# Side-chain replacements in a minibinder against a Campylobacter ArsR family regulator

The target is an ArsR family transcriptional regulator from Campylobacter.

Target sequence: MEAILRAFLGKKYDIMKVLAENAGENGICLLTIAQVCELAKASKPTVIACFKELESKGVLKRLSNGCYEIVKYKS

Starting binder sequence: MSKSEALFIIKKFMLEQLVEKYLKEGEAKKEAERLVKEFEEAMEKGESPEELEKLFEKIALEIIEIILKEKASQ

Computed backbone of the complex, before any changes:
């Protein structure tokens, strides 16, 4: 399953997996962009673009630097 | 929100990304969207994490099959 999803979604799969694995209670991820780059083995522009897409779709909300919320409901 | 809920919110978004990236408007996209809705409803019903993981894998493969069939027919 992982290899198939990575083939279709590319680096987005690895980035989203990092978010899901690092979500704590209430969906809060304490991760900087640099930490996501390191964990997902992705470039900074790639991670920033993925985060912007997630935010535009209402899945992720930036609370502060290094603090992101996975949103239960689409805004 | 539990850690389990956050995980499956991200997995639902992965399914949505497959649909949006690979399927143009039409019957195939509508069928794939019904599958994503099925996953969302299972999450809302509070299915166990084990059941949701099985359902995620099933639906992901079904959407990928739809994508491959559409590509072969074009």
């Amino acid at each position: 399953m992982e290899a198939i999803l990575r083939a279709f979604l590319g680096k987005k799969y690895d980035i989203m997996k990092v978010l899901a694995e690092n979500a704590g209670e209430n969906g809060i991820c304490l991760l900087t962009i640099a930490q996501v780059c390191e964990l997902a083995k992705a470039s900074k522009p790639t991670v920033i673009a993925c985060f912007k897409e997630l935010e535009s779709k209402g899945v992720l909300k930036r609370l502060s630097n290094g603090c992101y919320e996975i949103v239960k409901y689409k805004s | 929100m539990s850690k389990s809920e956050a995980l499956f919110i991200i997995k639902k978004f992965m399914l949505e990304q497959l649909v949006e990236k690979y399927l143009k408007e039409g019957e195939a996209k509508k069928e794939a969207e019904r599958l994503v809705k099925e996953f969302e409803e299972a999450m809302e019903k509070g299915e166990s994490p084990e059941e949701l993981e099985k359902l995620f894998e099933k639906i992901a493969l079904e959407i990928i099959e739809i994508i491959l069939k559409e590509k072969a027919s074009q």

All structures and binding effects described here come from computation rather than experiment.

1. The Gln17Ser variant is predicted to bind about as well as the starting design, which remains the parent. Gln17, in binder helix 1, hydrogen-bonds to target Lys12 and Glu53, whereas the shorter serine only grazes target Leu9, Lys12 and Met16. Binder Phe13 gains a contact with target Glu53, which may offset the lost bonds.

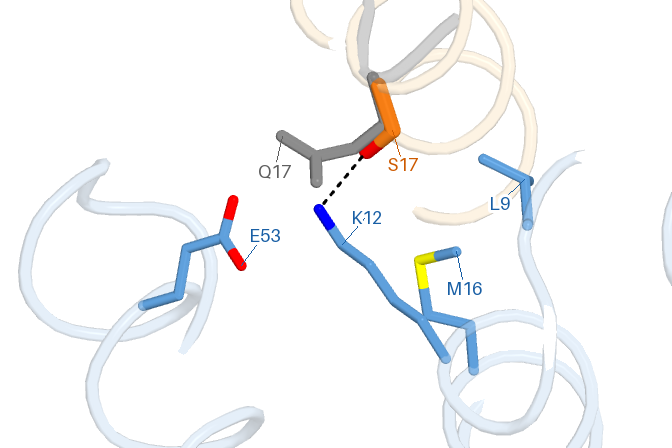
Gln17Ser is shown with the old side chain in gray, the new one in orange, and target Leu9, Lys12, Met16 and Glu53 in blue. The close-ups each come from a single predicted structure, whose polar contacts are dashed; only those that persist from model to model count as bonds in the text.

2. Lys3Arg leaves predicted binding essentially unchanged and is not kept. Near the start of helix 1, the lysine rests against Gly24 in a target loop. Arginine preserves the positive charge but only brushes target Ala23, Gly24 and Glu25.

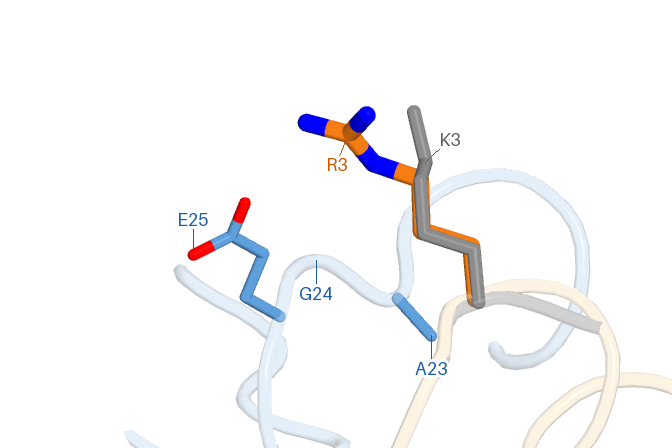
Lys3Arg is shown beside target Ala23, Gly24 and Glu25.

3. With Glu5Gln/Ala6Val, the design is predicted to bind worse. In helix 1, neutral Gln5 gives up the salt bridge to target Lys72, while Val6 still meets target Ile70. Binder Met1 loses its packing against target Asn26, and binder Lys3 trades target Gly24 for hydrogen bonds to the backbone of Glu21 and Ala23. Either the lost charge or the added bulk could be responsible.

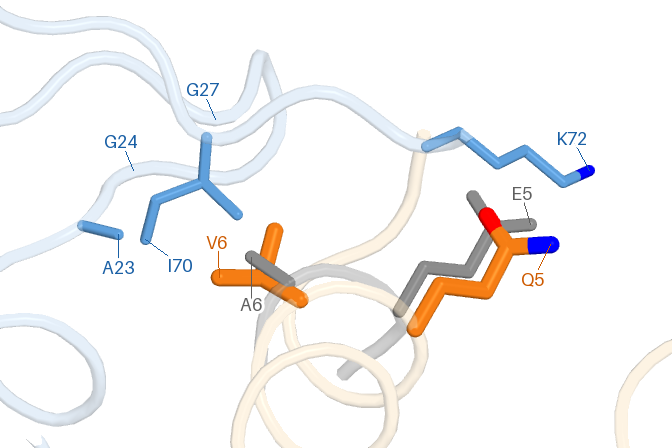
Glu5Gln/Ala6Val is shown with target Ala23, Gly24, Gly27, Ile70 and Lys72.

4. Lys58Arg makes no appreciable difference to predicted binding, and the parent stands. Neither side chain at this helix 3 position stays in contact with the target. Binder Leu68 picks up a contact with target Phe8, without evident benefit.

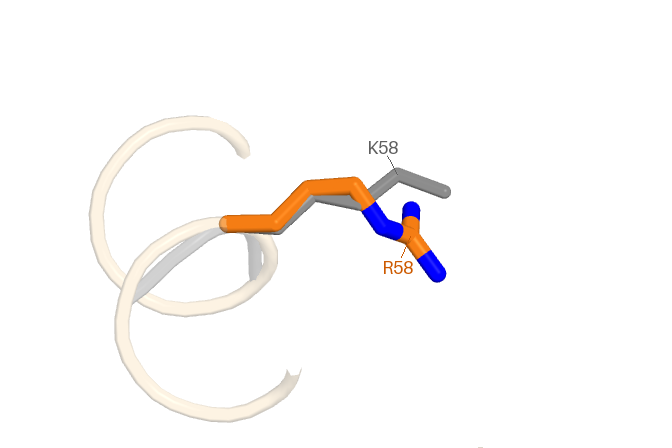
Lys58Arg is shown with no target residue near enough to draw.

5. The Ser2Glu variant is predicted to bind much as the parent does and is set aside. Ser2, in the binder's N-terminal loop, lies just within reach of target Glu25, and glutamate finds no lasting partner. The accompanying loss of contact between binder Lys3 and target Gly24 appears to cost little.

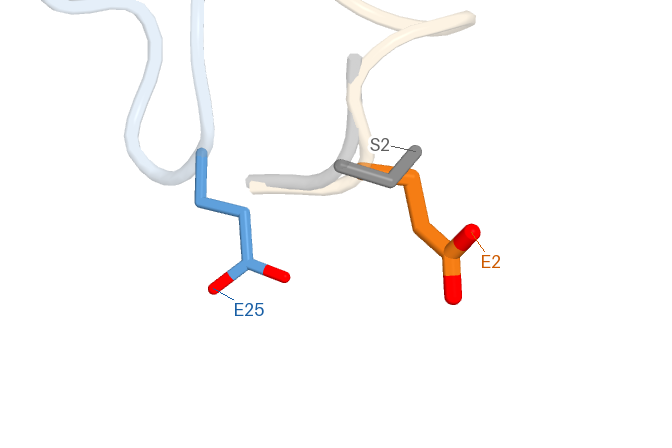
Ser2Glu is shown near target Glu25.

6. Ala6Arg/Leu18Ala is predicted to bind far worse. In the parent, these helix 1 residues cover hydrophobic surface: Ala6 sits on target Ile70, and Leu18 on target Phe8 and Leu9. The variant cannot be placed reliably on the target. A long, charged arginine may not fit at position 6, and alanine may leave a cavity at 18, but the two effects cannot be separated.

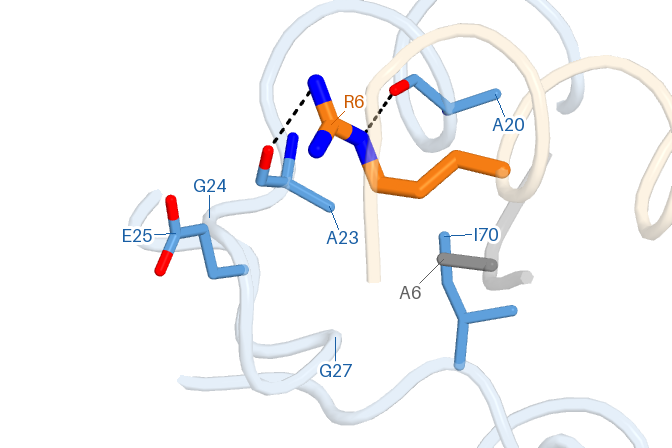
Ala6Arg is shown with target Ala20, Ala23, Gly24, Glu25, Gly27 and Ile70.

7. Predicted binding is about the same after Glu57Asp, which is not carried forward. Both acidic side chains lie against target Met1 from helix 3, so this contact seems not to need the extra methylene of glutamate.

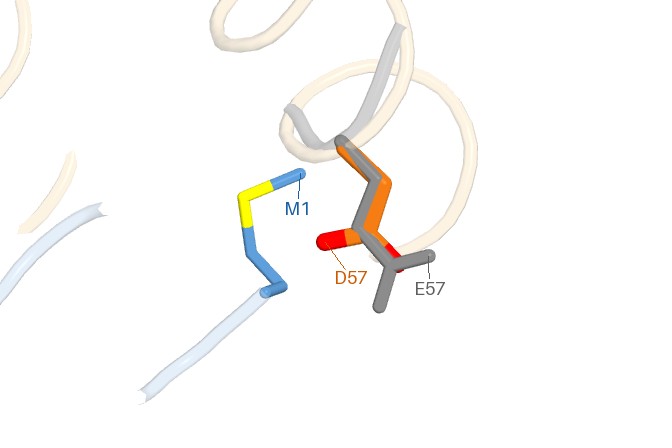
Glu57Asp is shown next to target Met1.

8. The Met14Glu/Leu18Gln variant is predicted to bind far worse, and no dependable bound arrangement emerges. In the parent's helix 1, Met14 nestles among target Leu9, Tyr13 and Met16, with Leu18 against target Phe8 and Leu9. Burying charged or polar groups on this hydrophobic patch probably strips them of water without compensation, although neither replacement can be blamed alone.

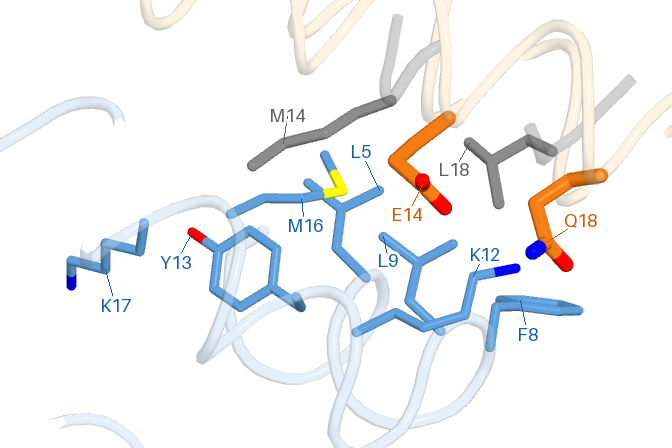
Met14Glu/Leu18Gln is shown with target residues including Phe8, Leu9, Tyr13 and Met16.

9. Leu18Phe gives a design that is predicted to bind worse. The phenylalanine retains leucine's contacts with target Phe8 and Leu9 and also reaches target Leu5, so lost contacts do not explain the result. The rigid ring may fit this space less comfortably than the smaller aliphatic side chain.

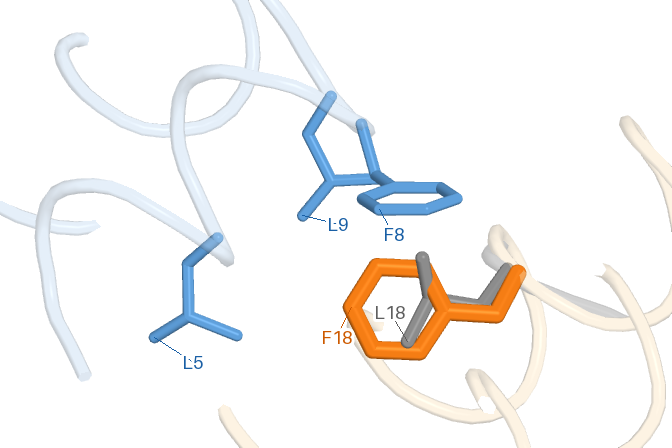
Leu18Phe is shown with target Leu5, Phe8 and Leu9.

10. Lys3Arg/Leu7Val is predicted to bind better and becomes the parent. In helix 1, Val7 settles against target Ala20, which leucine only skimmed. Arg3 keeps the contact with target Gly24 and adds a hydrogen bond to the backbone of target Ala23. Because Lys3Arg alone was neutral in variant 2, the gain seems to need valine, alone or together with arginine. Its compact shape may let the helix sit closer.

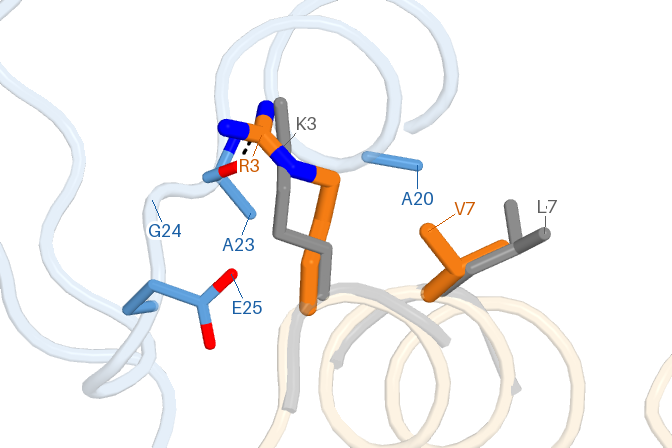
Lys3Arg/Leu7Val is shown with target Ala20, Ala23, Gly24 and Glu25.

11. Against the new parent, Leu18Phe/Phe56Ile is predicted to bind far worse. Binder Leu18 normally covers target Phe8 and Leu9, while Phe56 reaches target Leu5 from helix 3, but the variant's position on the target is too uncertain to assign contacts. Leu18Phe was already unfavorable alone, and removing the ring at 56 seems to compound the problem.

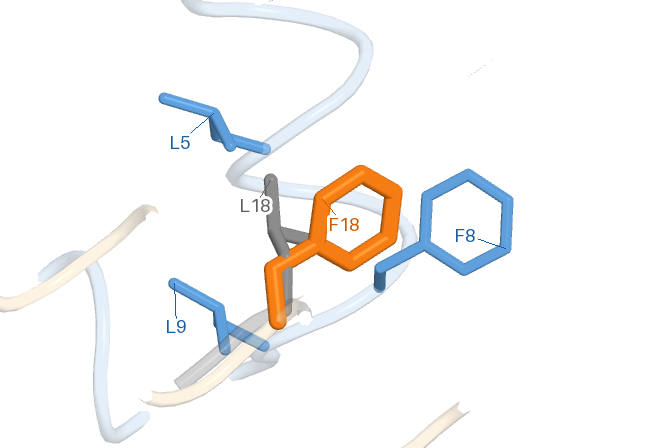
Leu18Phe is shown beside target Leu5, Phe8 and Leu9.

12. With Val7Leu/Ile10Val, the design is predicted to bind far worse. Restoring leucine at position 7 loosens the contact with target Ala20. Val10, one helical turn along, touches the same target residues as isoleucine (Met16, Ala20 and Ile70) with one carbon fewer. Undoing the earlier Leu7Val plausibly explains part of the drop, and thinner packing at position 10 may add to it.

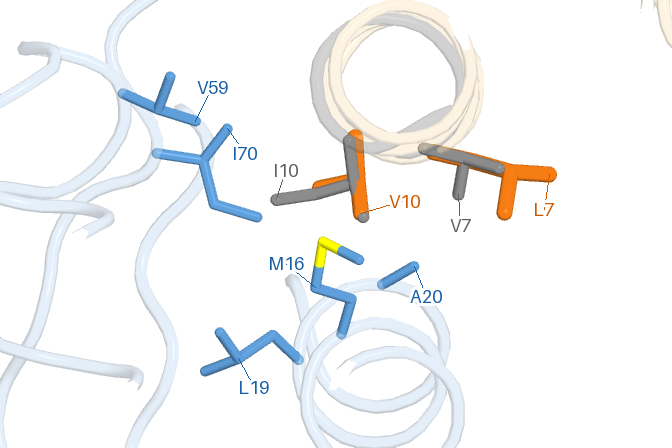
Val7Leu/Ile10Val is shown with target Met16, Leu19, Ala20, Val59 and Ile70.

13. The Phe8Ala/Lys45Ala variant is predicted to bind better, and both replacements pass into the parent. Neither position, in helices 1 and 2 respectively, engages the target steadily before or after. The difference appears at target Tyr73, near the C terminus, which gains packing from binder Ile9 and Lys12 and a hydrogen bond from binder Glu16. Trimming the side chains may indirectly help this tail settle along helix 1, though which replacement matters is unresolved.

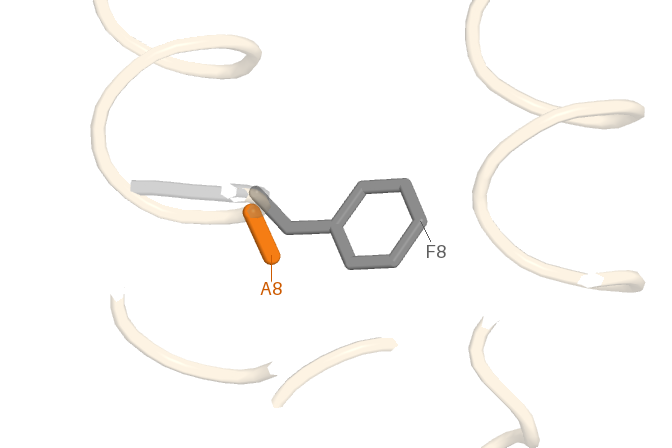
Phe8Ala is shown with no target residue within drawing range.

14. Met1Thr/Ile10Val is predicted to bind about as well as the parent and is not retained. Binder Met1 pairs its backbone with target Asn26 and lies against Asn26, Val71 and Lys72, whereas threonine makes only a backbone bond to target Gly27. Val10 keeps isoleucine's partners. Binder Arg3 exchanges a hydrogen bond to the target backbone at Glu21 for one at Glu25, and binder Glu44 loses a salt bridge to target Lys74. The N terminus thus appears adaptable, and valine at 10 is tolerated in this setting.

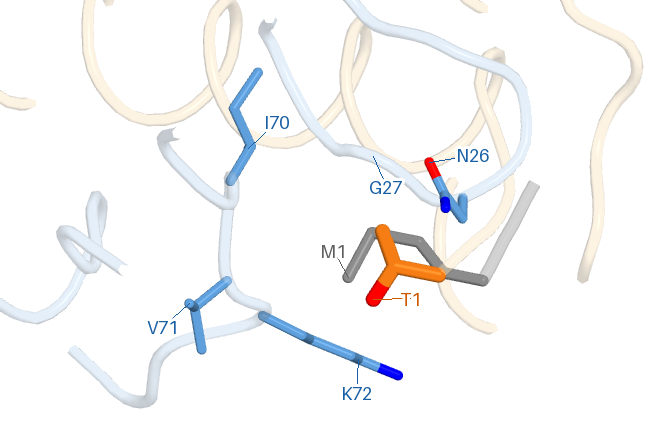
Met1Thr is shown with target Asn26, Gly27, Ile70, Val71 and Lys72.

15. Phe13Trp/Ile67Trp yields a design predicted to bind far worse. Binder Phe13 sits among target Met16, Leu54, Lys57, Val59 and Tyr73, with a backbone hydrogen bond to Tyr73, and tryptophan loses both Lys57 and Tyr73. In helix 3, Trp67 meets target Phe8 more fully than isoleucine does. Binder Glu5 gains a salt bridge to target Lys72, but binder Met1, Arg3 and Ala6 part from target Val71, Gly24 and Ile70, respectively. One or both bulky rings may push helix 1 out of place.

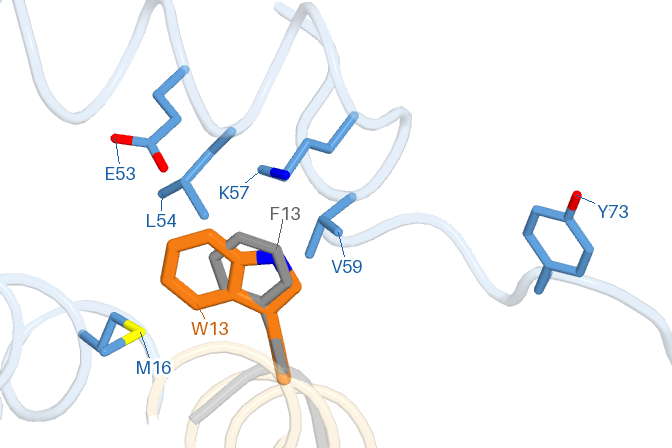
Phe13Trp is shown among target Met16, Glu53, Leu54, Lys57, Val59 and Tyr73.

16. The Arg3Lys/Glu16Val variant is predicted to bind worse. Lys3 keeps the hydrogen bond to the backbone of target Glu21 but not arginine's contacts with target Ala23 and Gly24. Val16, in helix 1, cannot reproduce glutamate's hydrogen bonds to target Tyr73 and Ser75, and binder Ile9 also leaves Tyr73. Binder Met1 gains a backbone hydrogen bond to target Asn26, but a looser hold on the target's loop, tail or both probably outweighs it.

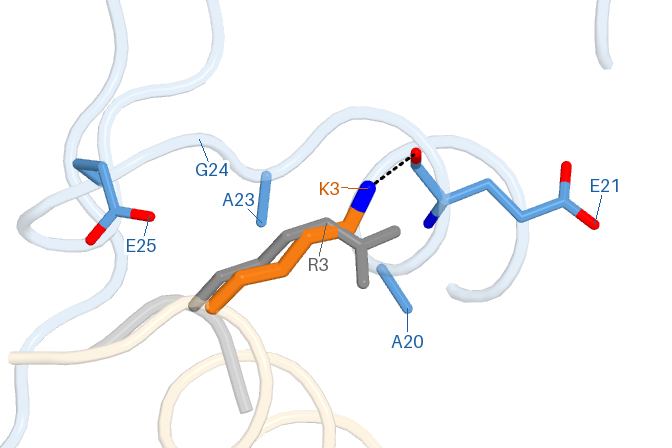
Arg3Lys is shown with target Ala20, Glu21, Ala23, Gly24 and Glu25.

17. Gln17Ser, made in the current parent, is predicted to bind far worse. As in variant 1, serine forfeits the hydrogen bonds to target Lys12 and Glu53. This time binder Ile9 and Lys12 also lose their packing on target Tyr73, and binder Met1 leaves target Val71. A once neutral replacement may have become costly because glutamine helps support the tail contacts acquired since.

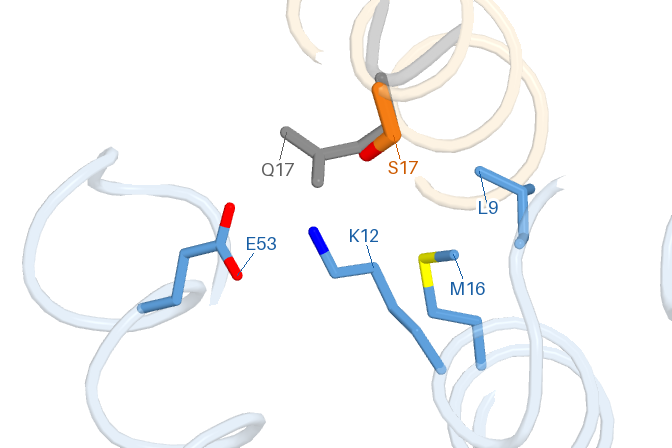
Gln17Ser is shown beside target Leu9, Lys12, Met16 and Glu53.

18. After Ile9Val, the design is predicted to bind worse. From helix 1, isoleucine spans target Ile70, Val71, Lys72 and Tyr73, while valine reaches only Ile70 and Lys72. Binder Glu16 also lets go of target Tyr73, and binder Met1 shifts from target Val71 to Ile70. The extra carbon of isoleucine likely helps hold the target's tail in place.

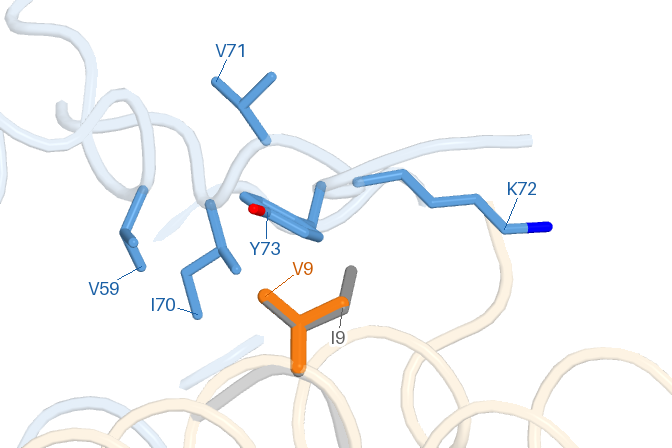
Ile9Val is shown with target Val59, Ile70, Val71, Lys72 and Tyr73.

19. Phe13Met is predicted to bind better and is adopted. Methionine keeps the packing against target Met16, Leu54, Lys57, Val59 and Tyr73, along with the backbone hydrogen bond to Tyr73. Binder Met14 loses contact with target Leu9, and binder Gln17 loses its bond to target Glu53, so the contacts alone do not account for the gain. A flexible side chain may conform to this pocket more easily than a ring.

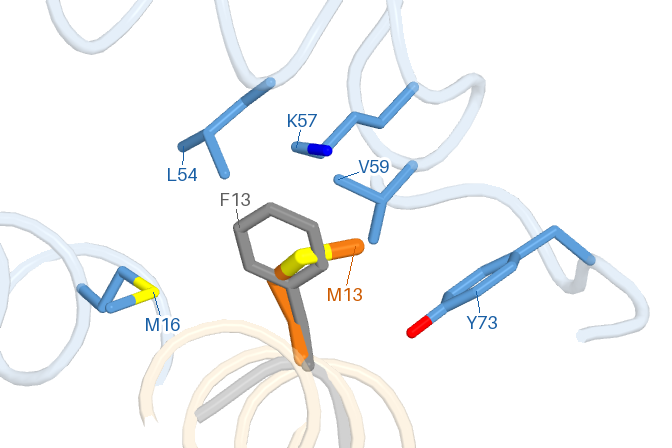
Phe13Met is shown among target Met16, Leu54, Lys57, Val59 and Tyr73.

The best design overall is variant 19, which carries Lys3Arg/Leu7Val/Phe8Ala/Phe13Met/Lys45Ala. It is predicted to bind far better than the starting design, and its interface is modelled with confidence.

Final binder sequence: MSRSEAVAIIKKMMLEQLVEKYLKEGEAKKEAERLVKEFEEAMEAGESPEELEKLFEKIALEIIEIILKEKASQ

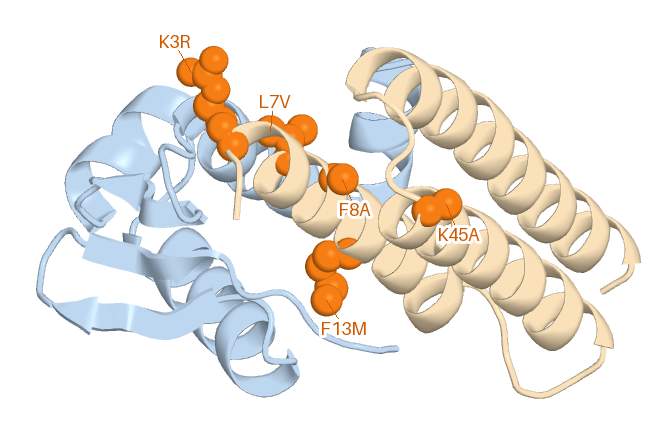
The final complex is shown with the target in pale blue, the binder in pale orange, and side chains that differ from the start as orange spheres.

The predictions favor a binder whose helix 1 presents closely fitted, nonaromatic hydrophobic side chains. Small Ala6 and compact Val7 meet target Ile70 and Ala20, respectively, and Ile10 bridges both and target Met16. Flexible Met13 fills the pocket around target Leu54 and Val59, Met14 lies on target Tyr13 and Met16, and Leu18 covers target Phe8 and Leu9. From helix 3, binder Phe56, Ala60, Leu61, Ile64 and Leu68 extend this nonpolar surface over the target's N-terminal residues.

They also favor holding the target's tail at Tyr73, using isoleucine at binder position 9, lysine at 12 and a hydrogen-bonding glutamate at 16, an arrangement that appears once positions 8 and 45 are both alanine. Glutamine is preferred to serine at 17 when the tail is engaged, although in the final model it rests on target Met16 without its earlier hydrogen bonds. Binder Arg3 has no steady contact in that model, so its role is less certain, and positions 1, 2, 57 and 58 tolerate the replacements tried.

The predictions disfavor phenylalanine at binder position 18 and valine at 9. On the evidence of paired replacements only, they also argue against polar residues at 14 and 18, larger residues at 6, valine at 16, and tryptophans at 13 and 67.